Designing a minibinder against VirK

The target is the VirK protein from Hyphomicrobiales: MRYFSKALTALVVLGSVTQAQAVLPAPTGEYEQLQHRLLTGLPTAAIVDLGKCQMKGGKKPEAIGPIGGLLIRDFMIMRGPQPNIGFSDDHLTVMPDGTPVLEVIQYRVMPDDTATITANRFSPGDYKKISKPMVFNCHVGTALRFGPKQHGIIPAENG

We start from this 82-residue minibinder: MSDEITEEKLEIVKFFLQNMVGNPGGMTKEDAKKFEKIGISLKLLKRLVKKLAKEVEEDDEYLKTSIKVALKDLEKMEKEEA

The predicted pose of the binder on its target:
Amino acid sequence: MRYFSKALTALVVLGSVTQAQAVLPAPTGEYEQLQHRLLTGLPTAAIVDLGKCQMKGGKKPEAIGPIGGLLIRDFMIMRGPQPNIGFSDDHLTVMPDGTPVLEVIQYRVMPDDTATITANRFSPGDYKKISKPMVFNCHVGTALRFGPKQHGIIPAENG
Amino acid sequence: MSDEITEEKLEIVKFFLQNMVGNPGGMTKEDAKKFEKIGISLKLLKRLVKKLAKEVEEDDEYLKTSIKVALKDLEKMEKEEA
């Protein structure tokens, strides 16, 4: 006794599975723009107004603090649970009385568009500290800016 | 209250002194004008620097040097305005 099992032709219509990768927007935050510039090898300048780092934002005479700038030469991008972008600068300068000073400044930029700037000062002869560490908390986009931006000149701050 | 010593005014002046550089270093008349625009008269500025001189830590050579230079410059400005 032979059973031919009737083949039920189940037409399984598998819809086209379009592997739609989520289309991520272009980098729009200051951190993401900085990361993109650095990873693509674009020359990047940092401009800092330290007078805005220790005071709440707003329209005040800001000329009491220095404005500084550097071309970022060496950087480190830390990935993982606490991502950040670090870069530093050092220069030989002088105290107000003309005594030589080695100043080392470390910048650390966080994904929430904040930055910590730490300045240490040393005697150049023996690297002994001659000041307390100075720590500035700065907002990226106002007190700390990066450029050039597309289409030209770094804007005056307070957009 | 505008001539009163406050922690905010001390921090502003301390910040300036910590970022004061040498030659043409020190405190200029232009610096004093900037302080006046934010409510710190020349007389109050000198009082704030003197208070910081009493509070500065012994091992903070940079701030101590900035304070000494600033006091000298402020004395000079006061005499020139007389």

Every structure and binding change here is a computed prediction of the interface, not a measurement.

1. We begin with K34N+F35R+V69L, using the starting binder as the template. Its Lys34 grazes target Ala63 and Ile64, Phe35 rests on Ile64, and Val69 meets Pro96 and Asp97. Carrying these mutations, the binder is predicted to bind worse, so we keep the template. Leu69 retains valine's partners, but Arg35 finds none, and the binder's Phe16 and Ile38 also leave Ile64. A charge probably suits this hydrophobic cluster poorly.

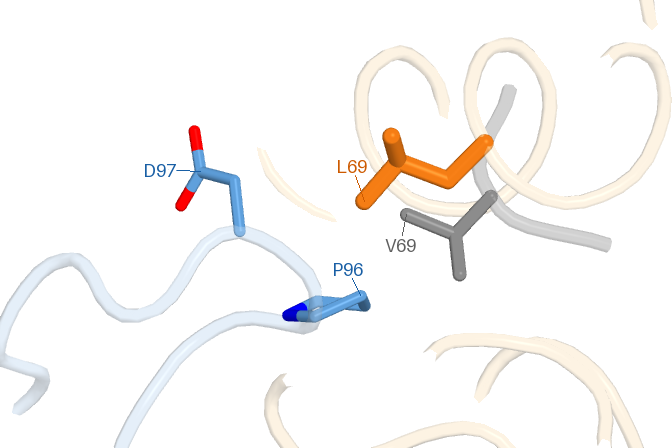
V69L beside target Pro96 and Asp97, with the old side chain gray, the new one orange and target residues blue. Each close-up shows one of several predicted models, with close polar atoms joined by dashes; the text follows the consensus of the predictions, so the two can differ.

2. Next is F16M+F35D+E61W. Both phenylalanines touch target Ile64, while Glu61 lies against Ile130 and shares a backbone hydrogen bond with it. Upon mutation, the complex is predicted to form far less readily. Trp61 keeps only the backbone bond, and Met16, Asp35 and Ile38 all miss Ile64. Stripping that target side chain of its nonpolar cover is a likely cost.

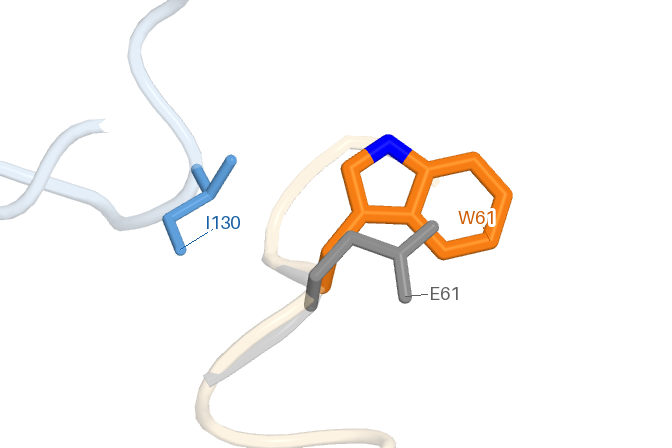
E61W beside target Ile130.

3. Now consider F15I+M20E+E61Q. Phe15 sits among target Leu50, Gly51, Gly65, Pro66 and Phe136, Met20 covers Pro96, and Glu61 adjoins Ile130. These mutations are expected to weaken the complex. Ile15 touches Met55 and Lys60 instead, Glu20 only brushes Pro96, and Gln61 keeps just the backbone bond. A short, branched side chain seems unable to fill the ring's place.

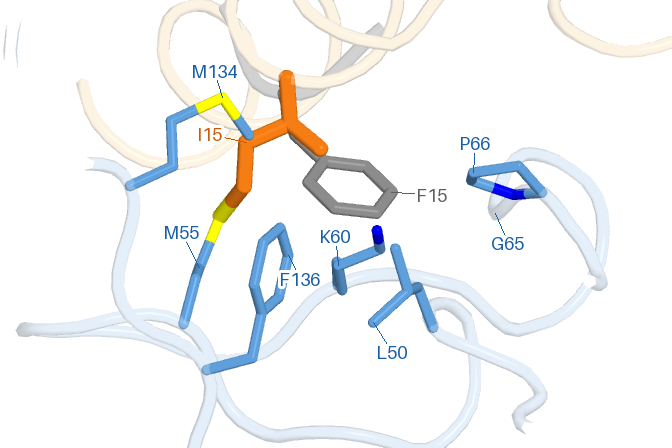
F15I with target Leu50, Met55, Lys60, Gly65, Pro66 and Phe136.

4. In F16W+D60T+T65H, we replace Phe16 on target Ile64, Asp60 at the fringe of Ile130, Ser131 and Lys132, and Thr65 on Met95 and Asp97. Predicted binding is severely impaired. No reliable arrangement of the complex emerges, so we have no new contacts to read. The larger rings at 16 and 65 might crowd their neighbors, but that is conjecture.

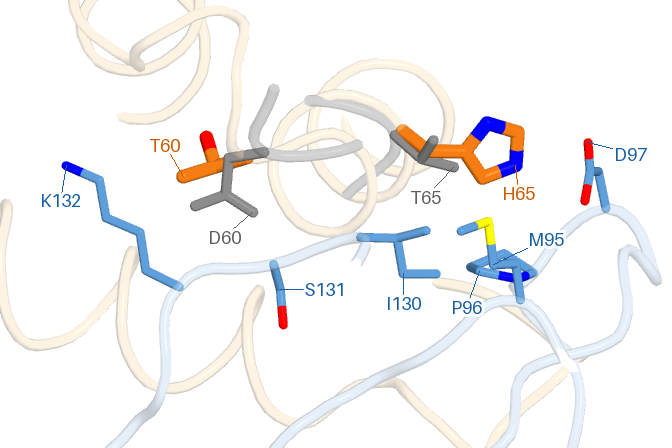
T65H and D60T with target Met95, Pro96, Asp97 and Ile130 to Lys132.

5. We turn to V21Y+D60V+E61F. Val21 lightly touches target Thr93 and Val94, Asp60 skirts Ile130 to Lys132, and Glu61 bonds to the Ile130 backbone. The predicted outcome for engagement of the target is a large loss. The binder's position is again uncertain. Tyrosine may be too bulky at 21, or trading two acids for hydrophobic residues may unsettle the start of helix 4.

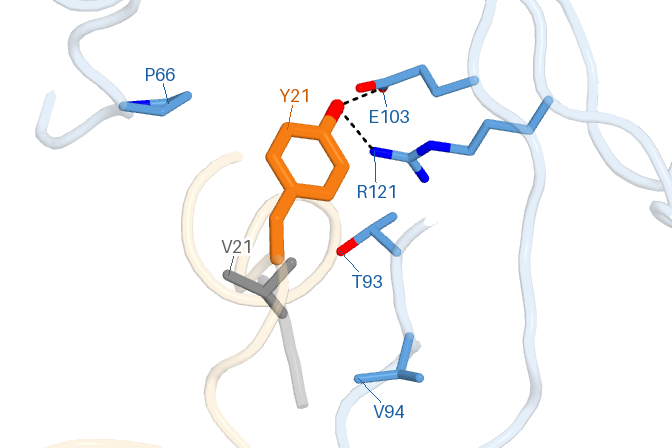
V21Y with target Pro66, Thr93, Val94, Glu103 and Arg121.

6. This design is F16H+E61R+Y62E. Phe16 contacts target Ile64, Glu61 and Tyr62 both bond to the Ile130 backbone, and the tyrosine ring lies against Met95, Val101 and Arg121. Carrying these mutations, the binder is expected to bind much worse. It cannot be placed with any certainty. Although glutamate could in principle pair with Arg121, it would be a poor match for the nonpolar Met95 and Val101.

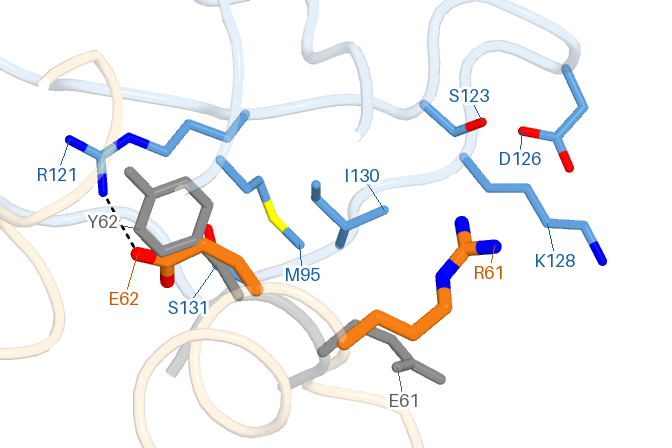
Y62E and E61R with target residues including Met95, Arg121, Lys128 and Ile130.

7. With K34A+E57D+Y62L, we change Lys34 at the edge of target Ala63 and Ile64, Glu57 in its salt bridge to Lys132, and Tyr62 on Met95, Val101 and Arg121. The complex is predicted to form less readily. Ala34 still grazes Ile64 and Asp57 keeps its bridge, but the binder's Asp59 loses its own bridge to Lys132. Leu62 touches Arg121 and Ser131 while giving up Met95 and Val101, which suggests that hydrophobicity without the ring's reach is insufficient.

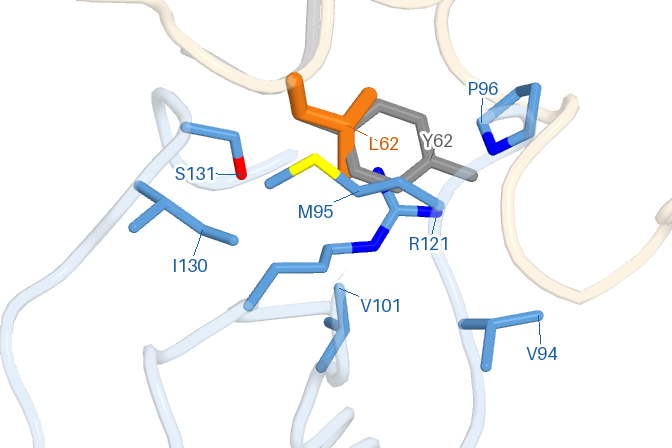
Y62L with target residues including Met95, Val101, Arg121 and Ser131.

8. Now we take M20V+E61S+Y62H. Met20 rests on target Pro96, Glu61 and Tyr62 hold Ile130, and Tyr62 also reaches Met95, Val101 and Arg121. These changes are expected to weaken the complex. The binder docks differently, and none of the new residues keeps a stable contact. Shortening all three side chains may remove support for the original arrangement.

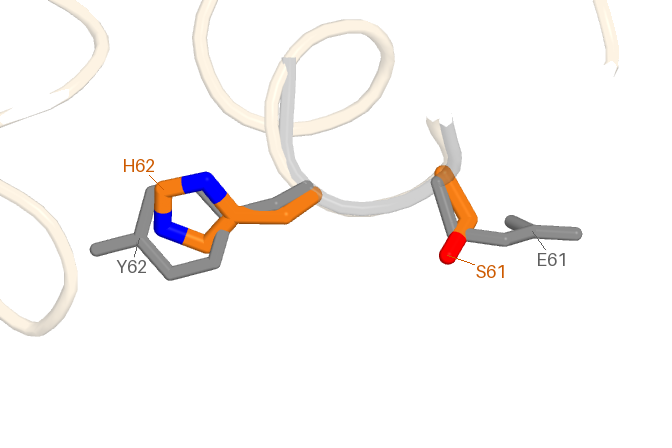
Y62H and E61S, with the old binder laid onto the new pose and no target residue close enough to draw.

9. Next comes Q18F+Y62H+V69L. Gln18 touches target Met134 and has a backbone hydrogen bond to Arg121, Tyr62 contacts Met95, Val101, Arg121 and Ile130, and Val69 meets Pro96 and Asp97. Predicted binding is impaired. Phe18 adds packing with Ala119 and Arg121, and His62 hydrogen bonds to Arg121, but His62 misses Val101 and Leu69 leaves Asp97. The contacts do not clearly explain the loss, and they remind us that added contacts need not help.

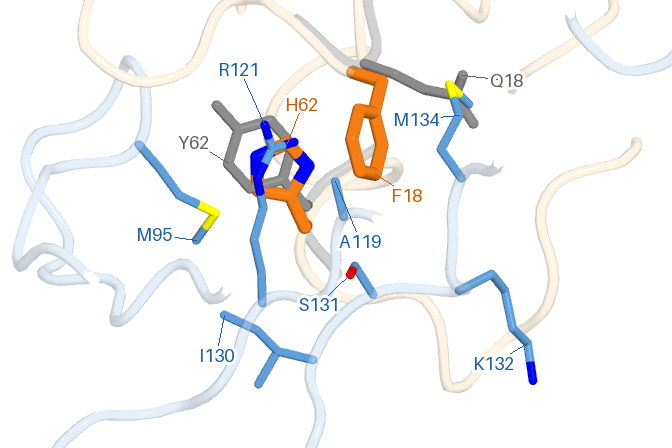
Y62H and Q18F with target residues including Met95, Ala119, Arg121, Ile130 and Met134.

10. In F15M+V21I+E57W, we alter Phe15 between target Leu50, Pro66 and Phe136, Val21 near Thr93 and Val94, and Glu57, which pairs with Lys132. The computed outcome for engagement is a loss. Ile21 reaches Thr93, Glu103 and Arg121, but Met15 keeps only Phe136 of its old partners and shifts toward Met55 and Pro61. Both salt bridges to Lys132 disappear, and the binder's Phe35 and Ile38 leave Ile64. Those losses probably outweigh the gains.

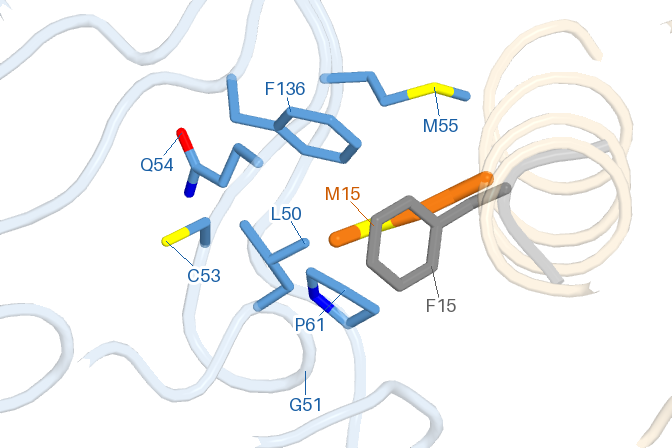
F15M with target residues including Leu50, Met55, Pro61 and Phe136.

11. We follow with F15Y+V21I+D59L. Phe15 occupies the same hydrophobic site, Val21 skims target Thr93 and Val94, and Asp59 forms a salt bridge with Lys132. Carrying these mutations, the binder is predicted to bind about like the template, which we retain. Tyr15 keeps Gly65 and Phe136 and adds Met55, Lys60 and Ile64, while Ile21 again reaches Arg121. Leu59 gives up the salt bridge. An aromatic ring at 15 appears tolerated, though gains and losses could be cancelling.

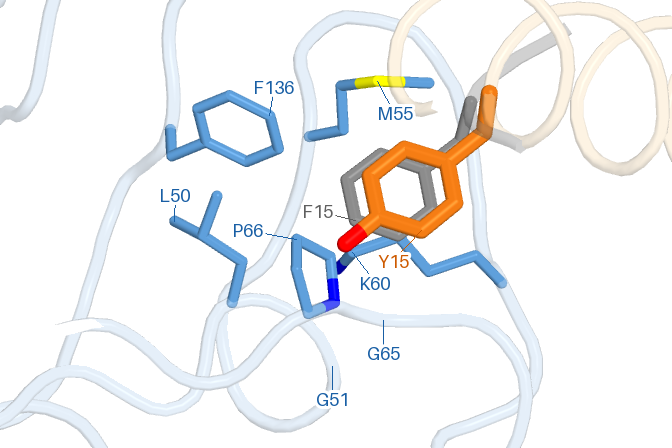
F15Y with target residues including Leu50, Met55, Lys60, Gly65 and Phe136.

12. Here we have F16N+E61Q+Y62E. Phe16 leans on target Ile64, Glu61 on Ile130, and Tyr62 on Met95, Val101 and Arg121. Upon these mutations, the complex is predicted to form much less readily. No dependable binding geometry results. As in design 6, two aromatic residues become polar together, plausibly undermining separate hydrophobic patches at once.

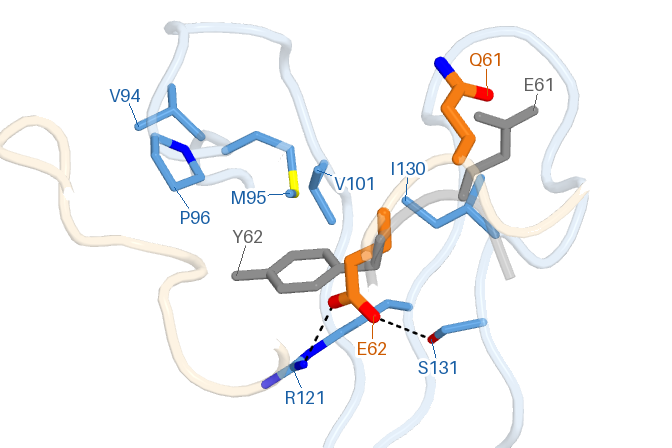
Y62E and E61Q with target residues including Met95, Val101, Arg121 and Ile130.

13. Consider now K51Q+Y62F+T65N. Lys51 has no lasting contact with the target, Tyr62 lies on Met95, Val101 and Arg121, and Thr65 touches Met95 and Asp97. This combination is expected to strengthen the complex, and it becomes the template. Gln51 stays clear of the target. Phe62 trades Val101 for Pro96 while keeping Met95, Arg121 and the Ile130 backbone bond. Asn65 hydrogen bonds to both the side chain and the backbone of Asp97. A nonpolar ring beside a well-placed amide plausibly suits this loop, though we cannot separate their contributions.

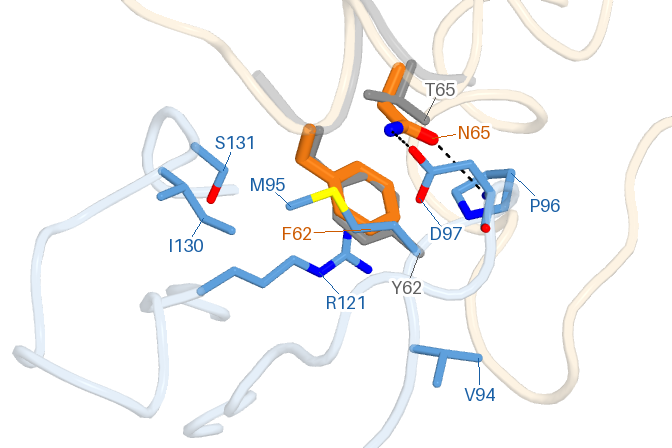
Y62F and T65N with target residues including Met95, Pro96, Asp97 and Arg121.

14. On this template we make G22R+D60V+F62M. Gly22 hydrogen bonds through its backbone to target Thr93 and Val94, Asp60 borders Ile130 to Lys132, and Phe62 covers Met95, Pro96 and Arg121. Predicted binding is greatly impaired. The complex has no trustworthy structure. Glycine lets a backbone approach closely, so arginine may not fit, but the missing ring at 62 or the change at 60 could also be responsible.

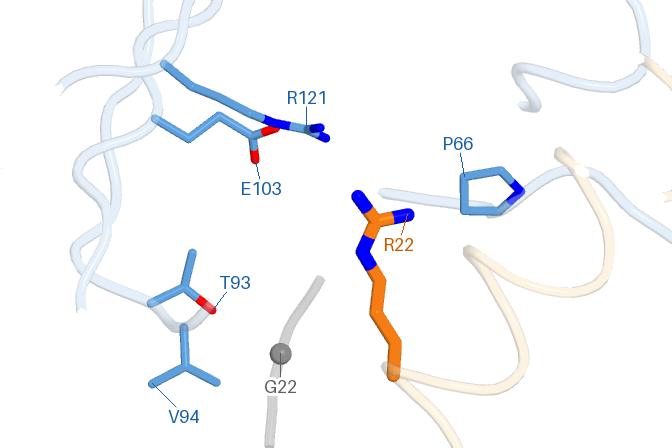
G22R laid onto the earlier design's pose, with target Pro66, Thr93, Val94, Glu103 and Arg121.

15. Next is F16L+I38A+N65T. Phe16 contacts target Ile64, Ile38 now only grazes Pro61 and Ile64, and Asn65 hydrogen bonds to Asp97. The predicted outcome for engagement is a loss. Leu16 and Ala38 make only faint contacts, and the binder's Phe62 leaves Pro96. Thr65 still touches Met95 and Asp97 but lacks the hydrogen bonds, consistent with a useful role for the amide.

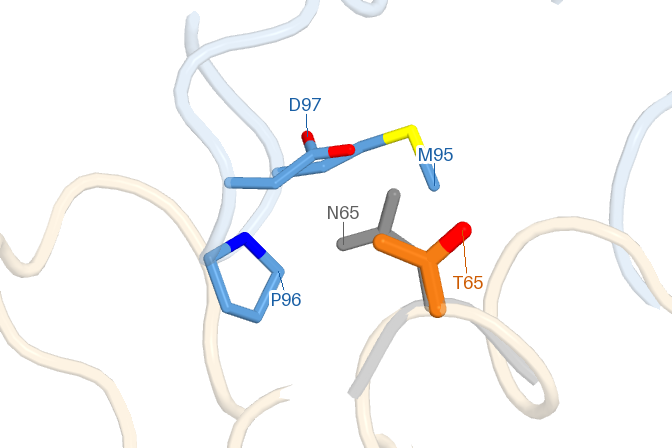
N65T with target Met95, Pro96 and Asp97.

16. In I12M+D59E+N65A, we replace Ile12 on target Pro61, Asp59 paired with Lys132, and Asn65 bonded to Asp97. Carrying these mutations, the binder is predicted to bind far worse. Its placement is too uncertain to inspect. Alanine's side chain cannot hydrogen bond, which is one plausible cost, but the other two changes may matter as well.

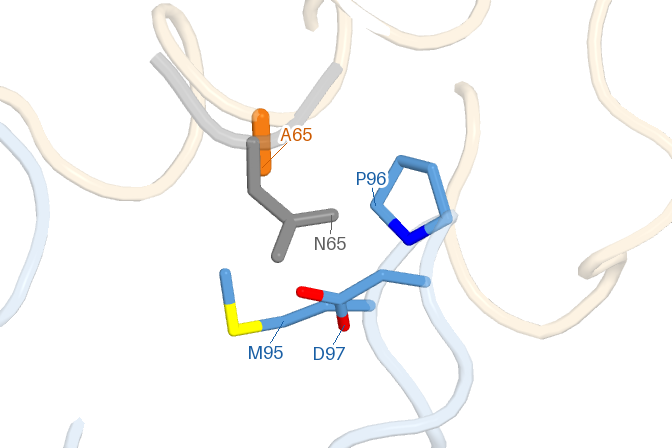
N65A with target Met95, Pro96 and Asp97.

17. We move to F35L+I38Q+N65Q. Phe35 rests on target Ile64, Ile38 brushes Pro61 and Ile64, and Asn65 holds Asp97 by side chain and backbone. The complex is predicted to form far less readily. Leu35 keeps Ile64 and Gln38 meets Pro61. Gln65 bonds to the Asp97 side chain but misses its backbone, while the binder's Gly22 loses Thr93 and Val69 loses Asp97. The longer amide may fit poorly, though these modest shifts hardly explain so large a drop.

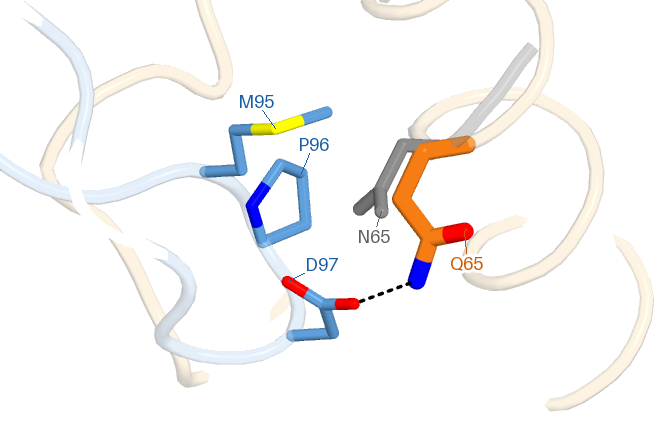
N65Q with target Met95, Pro96 and Asp97.

18. Now take P24I+M27P+K37E. Pro24 lightly touches target Val94, Met95, Pro96 and Gly98, while Met27 and Lys37 have no regular partners on the target. These mutations are expected to strengthen the complex, and we adopt them. Ile24 settles against Gly98, and Pro27 and Glu37 remain out of contact. The binder's Ile12 gains Ile64 as Phe16 loses it, and Gly22 loses its bond to Thr93. Closer packing or a reshaped binder loop may help, but the contacts leave the cause open.

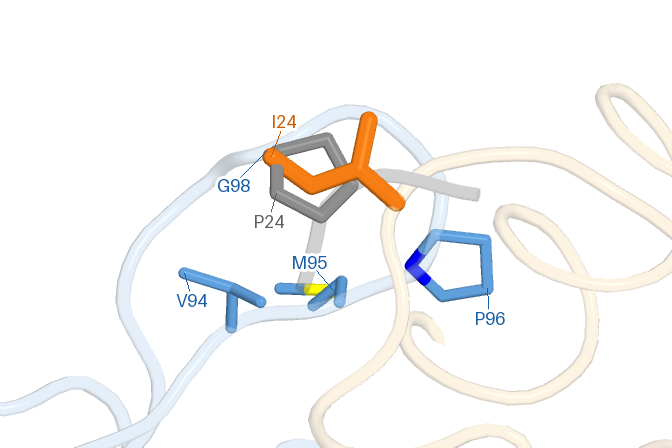
P24I with target Val94, Met95, Pro96 and Gly98.

Design 18 is the best overall, carrying K51Q+Y62F+T65N and P24I+M27P+K37E. It is predicted to bind far better than the starting binder, with a confidently modelled interface.

Its sequence is: MSDEITEEKLEIVKFFLQNMVGNIGGPTKEDAKKFEEIGISLKLLKRLVKQLAKEVEEDDEFLKNSIKVALKDLEKMEKEEA

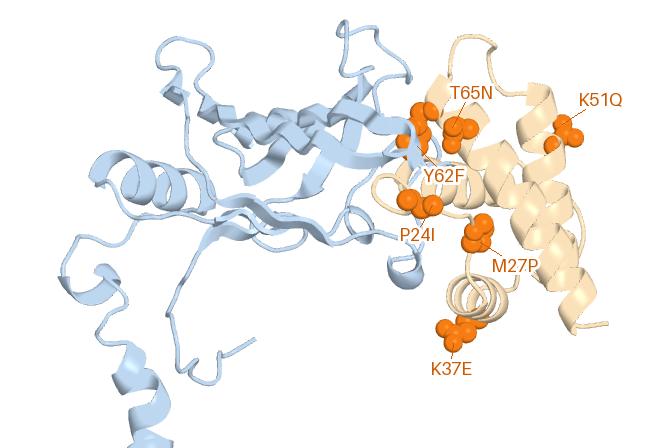
The final complex, with the target pale blue, the binder pale orange and side chains that differ from the start as orange spheres.

So what does VirK want? Because mutations always come in groups, our answers are inferences. The predictions favor an aromatic ring at binder position 15, near target Leu50, Met55 and Phe136, and hydrophobic residues at 12, 35 and 38 around target Pro61 and Ile64. They also favor keeping Phe16, even though its direct contact fades, since every design that replaces it fares worse.

Along the target's stretch from Val94 to Gly98, the favored binder offers Phe62 against Met95, Pro96 and nearby Arg121, Asn65 to hydrogen bond with Asp97, and nonpolar side chains at 20, 24 and 69. Its Gly22 and Gly25 make backbone bonds to target Val94 and Pro96, as Gln18 does to Arg121 and residues 61 and 62 do to Ile130. Acidic side chains complete the edge, with Glu57 and Asp59 pairing with target Lys132 and Glu61 with Lys128, although Asp59 appears negotiable.

The predictions argue against charges at binder positions 20, 35 and 62, against giving up the rings at 15 and 62, against bulk at 22, and against shortening or lengthening Asn65.